The target is an AraC effector-binding domain-containing protein from Gammaproteobacteria.

Target sequence: MKEQILETIKAYGFAVRTNNTDEVDPANAKIGELWQGFYEQAFPKLTPDSKVYGVYTNYESDFTGDFDVIACTNALTDNTMDDLVETNIEAGKYLTFSAQGELPQAVIDLWGEVWAYFNAPDCPHTRTYTTDFELYKGETEVEIAIAIQ

Starting nanobody, numbered sequentially along the chain: EVQLVESGGGVVQPGGSLRLSCAASGFTISKYVMSWVRQAPGKGPEWVSSIMPGTDYTLYADSVKGRFTISRDNSKNTLYLQMNSLRPEDTALYYCARDSGGGSGLAAFGGYDHSSQGTLVTVSS

Predicted starting complex, target first:
């Protein structure tokens, strides 16, 4: 894992408001359907320079409250889709975790590492819950960046 | 090879208690969302409870809050469900699952990627 300072990243995509209680229950989960919609509507309109993000933002509190999830990209050939929203990954300090492997297992495993790191009693970092994001760097490479103080 | 093996089901009277166990092999249980799921006769699967990776943060369906307690023992790589104040409507096949569902810190590809075969809990007078 690696600390880095990022400038604001503007992105466009589709959003849902959810929480972890809903997402651990398949009958109420919304994130899978969000990504299906992104794949169907936005993915054909990506450019070779487009990056694909999963953004977690507008936290009510922390991971125990409600938050927005936005399946999005920094560049589209066409932005005329219904319900397309604009979001910012906020400038600031991030702790970045990386994994390589088949999706979705690689990102599932990587989130487990993130959770274990920040929930350790002696964790030296504090999450700010501004914006957090996944960056999908290809078919087998993913990063998770967590906003920190 | 990922495997989940449950035990502890049986027949109990209303108001009674049972403790279910789920032994995991092939992965570290504390690094995943782990869930208990039940399926009553003639019904679809119903999520019961989950424990989040790396923490003791636990989540419960409304129907079991205050009666059921999920826990894990990392040294034994084992998940537990303590079921108290059991009711006839708790009668179901109970199984444990590694949850790959969505949420903050969860992958976008929801569902259970591995599950046990299940143990029957019957609550009857």
């Amino acid at each position: 894992m690696k600390e880095q300072i990022l400038e604001t990243i503007k992105a466009y995509g589709f959003a849902v408001r959810t929480n972890n209680t809903d997402e651990v229950d398949p009958a109420n989960a919304k994130i899978g359907e969000l990504w299906q919609g992104f794949y169907e509507q936005a993915f054909p309109k990506l450019t070779p320079d487009s990056k694909v993000y999963g953004v977690y933002t507008n936290y009510e509190s922390d991971f125990t409250g409600d938050f927005d999830v936005i399946a999005c990209t920094n560049a589209l050939t066409d932005n005329t889709m219904d319900d397309l929203v604009e979001t910012n990954i906020e400038a600031g300090k991030y702790l970045t975790f990386s994994a390589q492997g088949e999706l979705p297992q690689a990102v599932i495993d990587l989130w487990g590492e993130v959770w274990a790191y920040f929930n350790a009693p002696d964790c030296p970092h504090t999450r700010t819950y501004t914006t957090d994001f996944e960056l999908y760097k290809g078919e087998t490479e993913v990063e998770i960046a967590i906003a920190i103080q | 090879e990922v495997q989940l093996v449950e035990s502890g089901g049986g027949v109990v009277q209303p108001g009674g208690s049972l403790r279910l166990s789920c032994a995991a092999s092939g992965f570290t249980i504390s690094k995943y969302v782990m869930s208990w799921v039940r399926q009553a006769p003639g019904k679809g699967p119903e999520w019961v409870s989950s424990i989040m990776p790396g923490t003791d943060y636990t989540l419960y369906a409304d129907s079991v809050k205050g009666r059921f307690t999920i826990s894990r023992d990392n040294s034994k790589n084992t998940l537990y469900l303590q079921m108290n104040s059991l009711r006839p409507e708790d009668t179901a096949l109970y199984y444990c699952a590694r949850d790959s569902g969505g949420g903050s810190g969860l992958a976008a590809f929801g569902g259970y990627d591995h599950s046990s075969q299940g143990t029957l809990v019957t609550v009857s007078s």

Every structure and every effect on binding described here comes from computation, not from experiment.

What does G101→E do to the nanobody? Predicted affinity falls. The glycine only grazes the target's E23, whereas the new glutamate presses against it, and the binder's S100 loses contact with target I108. Repulsion between the two negative charges is the likely problem. The starting design remains the baseline, the best design so far and the one on which each mutant is built.

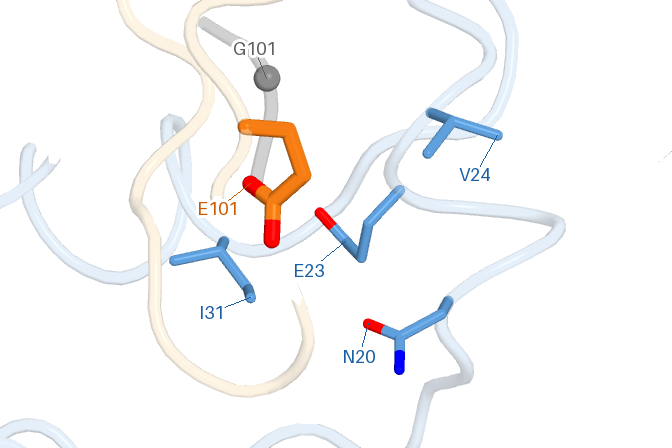
G101→E near target N20, E23, V24 and I31, with the old side chain in gray, the new one in orange and target residues in blue. In every panel, a dashed line is a polar contact in that particular model; the text goes by what most predictions agree on, which may be fewer bonds.

What about G103→H, G105→L and Y112→W together? Computed binding goes down sharply. In the baseline, G103 lightly touches target N20 and Y56, G105 brushes target Y56 and W111, and Y112 rests on target P26. The mutant cannot be placed reliably on the target. Bulky side chains may not fit where the glycines sit, but no single substitution can be blamed.

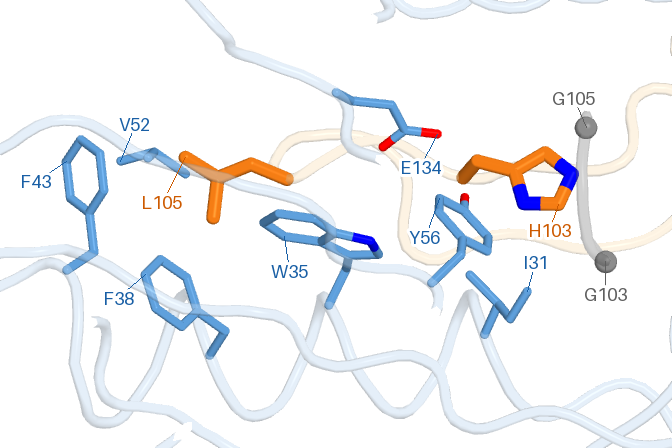
G103→H and G105→L, with the mutant laid onto the earlier design's pose, near target I31, W35, Y56 and E134.

How does M52→F fare? Predicted affinity rises, and this mutant becomes the baseline. The methionine, in the nanobody's second binding loop, lies against target N20 and W115. Phenylalanine keeps both partners and also reaches target V24. Its broad, rigid ring probably fills the space between these residues better while remaining nonpolar.

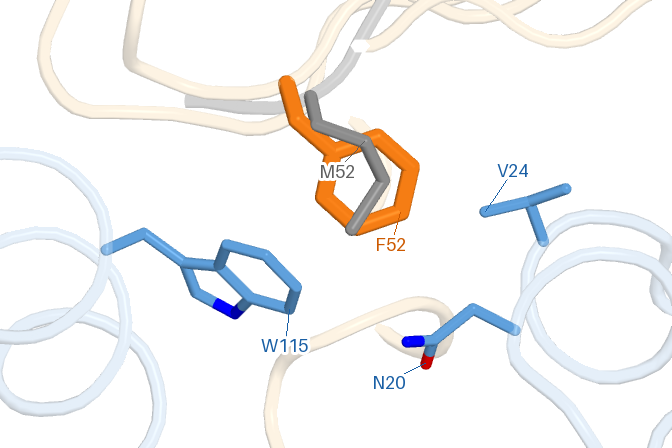
M52→F with target N20, V24 and W115.

What happens with L59→D? Predicted affinity falls steeply. The leucine sits against target T21, and with aspartate there the model finds no dependable binding position. A likely reason is that a nonpolar contact gives way to a charged group, which is costly to take out of water.

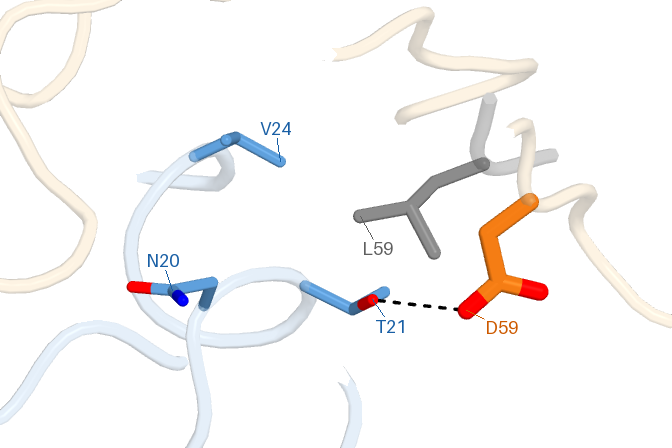
L59→D beside target N20, T21 and V24.

Does the extra methyl group of G54→A matter? It is predicted to be deleterious. The glycine skims target N119, and alanine adds only faint contact with target W115 and A116. Elsewhere, binder K31 gains contact with target G112, but the backbone of binder P53 loses its hydrogen bond to N119. The methyl may nudge the loop out of the shape that bond needs.

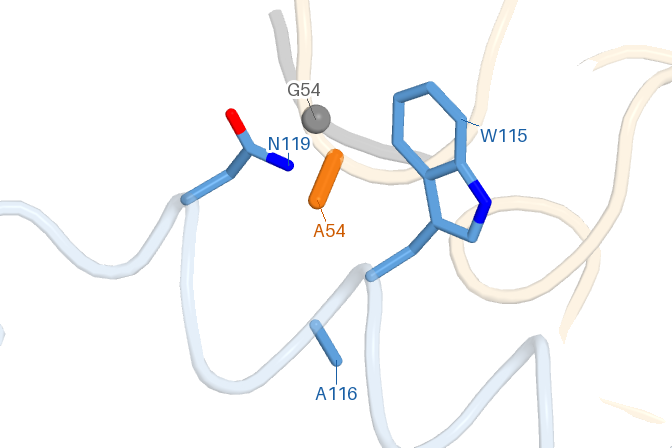
G54→A near target W115, A116 and N119.

What comes of combining K31→R, T55→S and A108→S? Computed binding goes up, and all three enter the baseline. T55 has no steady partner, whereas S55 lies against target N119 and hydrogen-bonds to it. R31 extends the lysine's light touch on target G112 to E113 and A116. S108 gives up the alanine's packing against target P104 and merely grazes target G32. The new hydrogen bond is a plausible source of the gain, but the combined mutant cannot establish that.

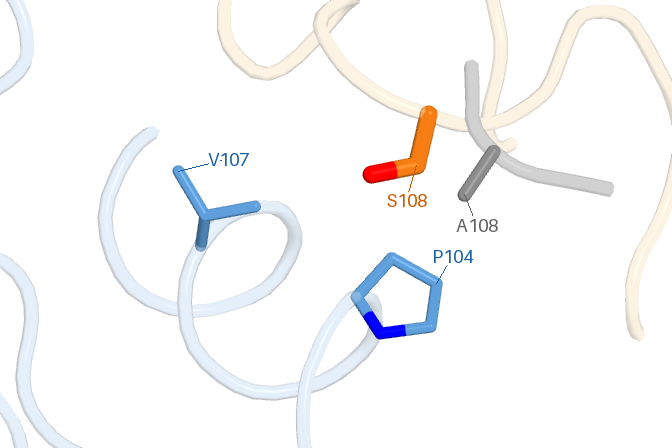
A108→S with target P104 and V107.

How do P53→E, G102→K and G105→M work out together? Computed binding goes down a long way. E53 keeps the proline's contacts with target W115 and N119 and adds a hydrogen bond to W115. Where the glycines make only glancing contact, K102 meets target N20 and W115, and M105 meets target W35 and Y136. Their backbones hydrogen-bond to target W111 and Y136, respectively, and binder L106 gains contact with target P104.

However, binder Y32, D99 and S100 lose their respective packing against target D109, V24 and I108. Accommodating the long side chains may disturb the rest of the interface more than the new contacts can repay.

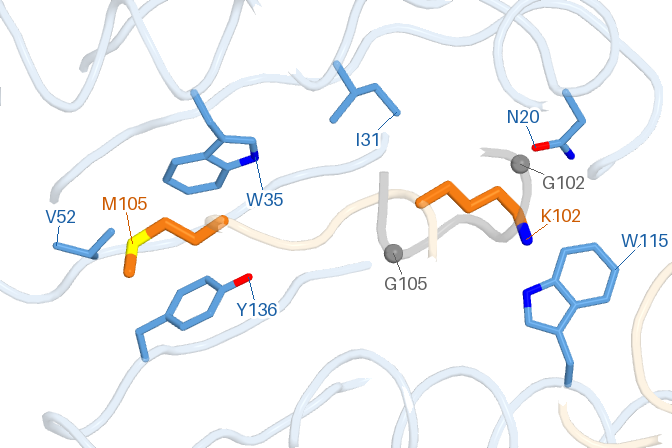
G105→M and G102→K, with the old binder laid onto the new pose, near target N20, W35, W115 and Y136.

What does an aromatic ring bring in L106→Y? The substitution is predicted to be neutral, so the baseline keeps its leucine. That leucine hardly touches target E134, while tyrosine settles against target L103 and Y136 and makes a backbone hydrogen bond to Y136. The contacts do not explain why this brings no gain.

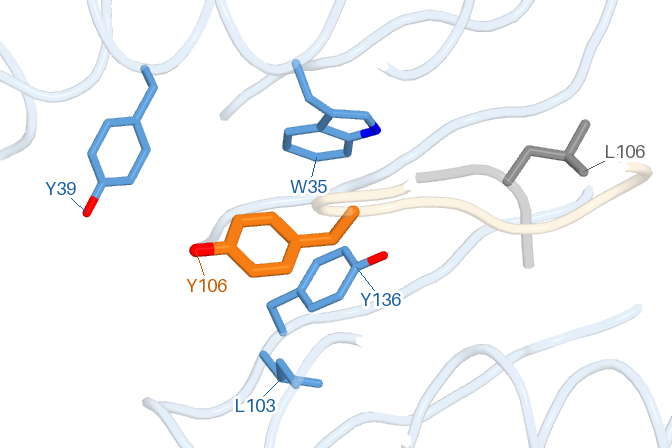
L106→Y, with the old binder laid onto the new pose, among target W35, Y39, L103 and Y136.

How does the design respond to S50→E? Predicted affinity falls sharply. The small serine, at the base of the second binding loop, fits against target V24, and the glutamate mutant has no trustworthy pose. A longer, charged side chain probably suits this spot beside a nonpolar valine poorly.

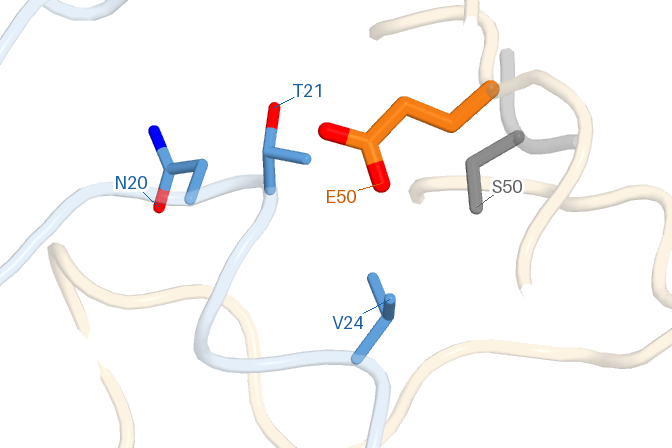
S50→E near target N20, T21 and V24.

And the shorter acid, S50→D? This too is predicted to be strongly deleterious. The baseline's contact between serine and target V24 again gives way to an uncertain placement. Removing a carbon does not rescue the acid, though aspartate is still both charged and larger than serine, so either property could be responsible.

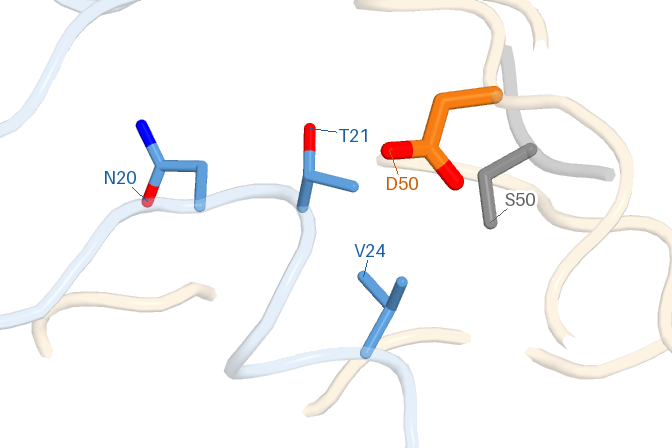
S50→D beside target N20, T21 and V24.

What is the effect of V33→L, G101→S and G103→D? Computed binding goes down heavily. L33 turns a slight touch on target V24 into firm contact, S101 grazes target E23 as the glycine does, and D103 goes from glycine's faint contact with target W111 to lying against both W111 and W115. Binder D99 loses its contact with V24. Placing a charge against the tryptophans may be costly, as may crowding V24, but these effects cannot be separated.

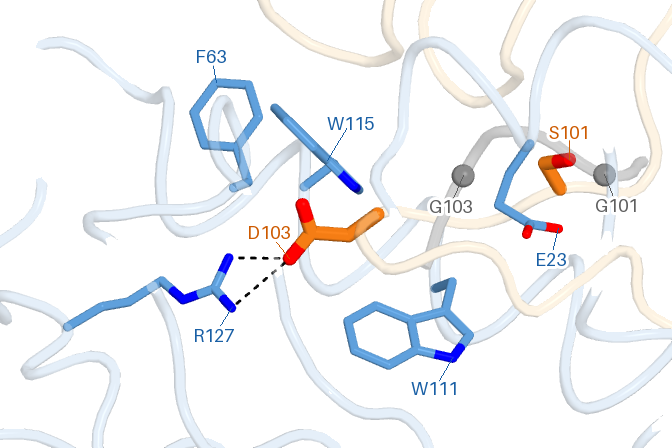
G103→D and G101→S with target E23, F63, W111, W115 and R127.

What does a nonpolar side chain do in S50→I? Predicted affinity falls by a wide margin. Isoleucine might seem a natural partner for target V24, which the serine contacts, yet no convincing complex emerges. Charge therefore cannot account for every loss at position 50. Glutamate, aspartate and isoleucine are all larger than serine, which suggests that space is tight.

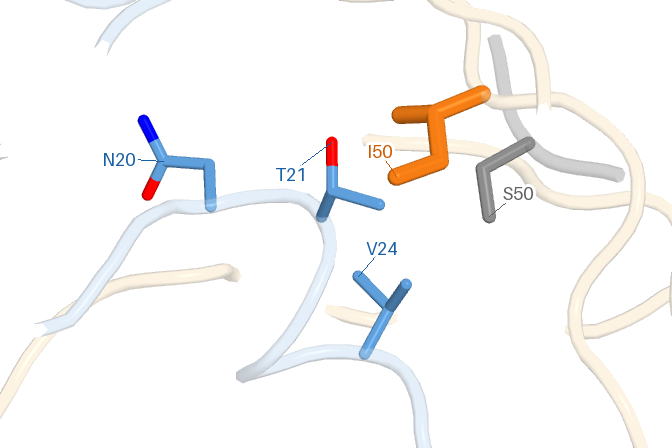
S50→I next to target N20, T21 and V24.

Where does Y32→V lead? Computed binding goes down. The tyrosine, in the first binding loop, leans on target D109 and hydrogen-bonds to it. Valine is shorter, has no hydroxyl and finds no lasting partner. Its binder neighbor V33 gains contact with target W115, apparently too little to compensate.

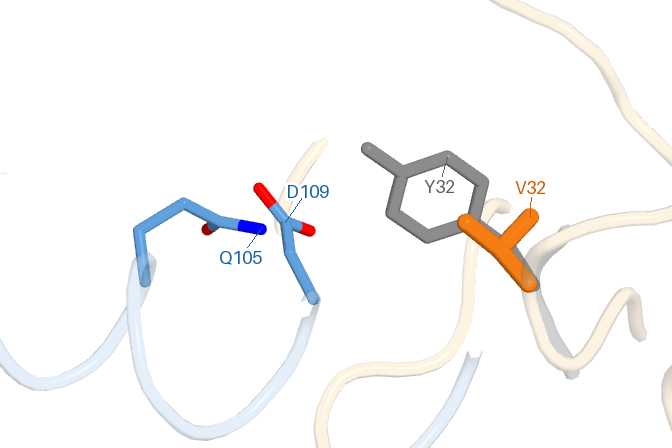
Y32→V with target Q105 and D109.

Does removing a side chain with S108→G make a difference? Predicted affinity is essentially unchanged, and serine stays in the baseline. Both residues only brush target G32. The serine side chain thus seems to contribute little, even though it arrives as part of a favorable combination.

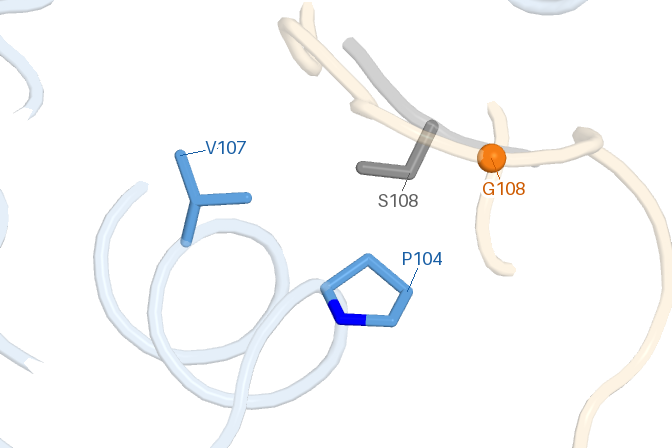
S108→G near target P104 and V107.

What follows from S104→R, in the third binding loop? It is predicted to be beneficial, and it is kept. The serine holds target Y56 through a backbone hydrogen bond. Arginine instead hydrogen-bonds to target N20 and lies among target Y56, F67, W111 and W115. Binder V33 also gains contact with W115 and binder Y57 a hydrogen bond to N20, while binder D99 lets go of target V24. Arginine probably suits this aromatic cluster because its long chain can pack along the rings and its flat, positive tip is attracted to their faces.

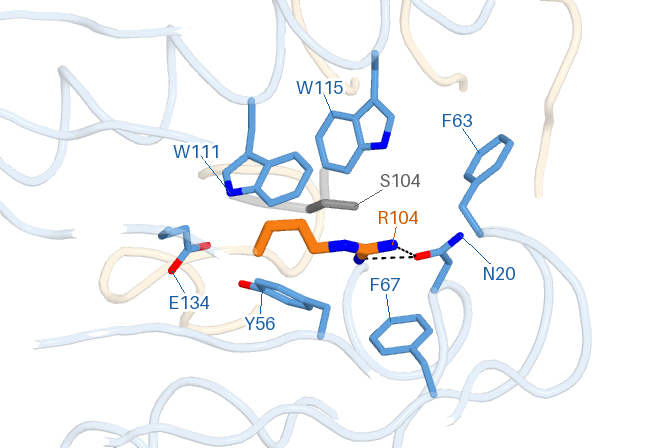
S104→R among target N20, Y56, F67, W111 and W115.

That mutant is the best design overall. It carries K31→R, M52→F, T55→S, S104→R and A108→S, its predicted affinity is far above that of the starting nanobody, and its interface is modelled with confidence.

Final sequence: EVQLVESGGGVVQPGGSLRLSCAASGFTISRYVMSWVRQAPGKGPEWVSSIFPGSDYTLYADSVKGRFTISRDNSKNTLYLQMNSLRPEDTALYYCARDSGGGRGLASFGGYDHSSQGTLVTVSS

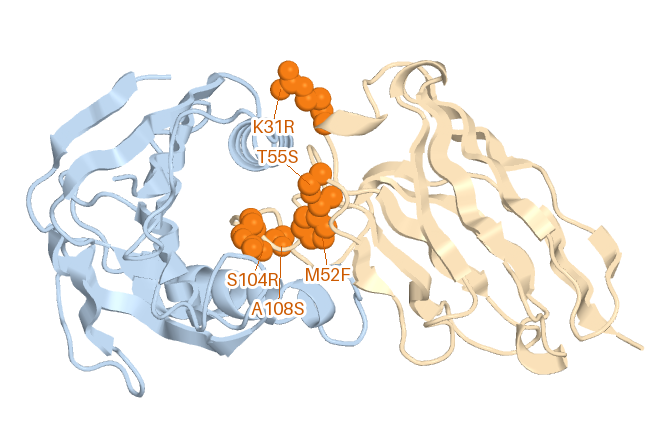
The whole final complex, with the target in pale blue, the binder in pale orange and the side chains that differ from the start as orange spheres.

So what does this target want from a binder? The predictions most clearly favor an aromatic ring at binder position 52, spanning target N20, V24 and W115, and an arginine at 104, reaching into the target's aromatic cluster. Each improves computed binding as a single substitution. They also favor keeping tyrosine at 32 to hydrogen-bond with target D109, a small serine at 50 against target V24, leucine at 59 beside target N20 and T21, and glycine at 54 near target N119.

Serine at 55 still touches N119 in the final model, but its hydrogen bond is no longer evident and its own contribution is uncertain. Binder G105, L106 and S108 make their hydrogen bonds through the backbone, which may help explain why tyrosine at 106 and glycine at 108 are tolerated in the preceding baseline.

The predictions argue against acids at binder positions 50, 59 and 101, against enlarging 50 or 54, and against shrinking 32 to valine. Every mutant that replaces a glycine at 101, 102, 103 or 105 also lowers predicted affinity, although most carry several substitutions. The favored additions fill out the surface around target N20 and W115 while leaving these small residues in place.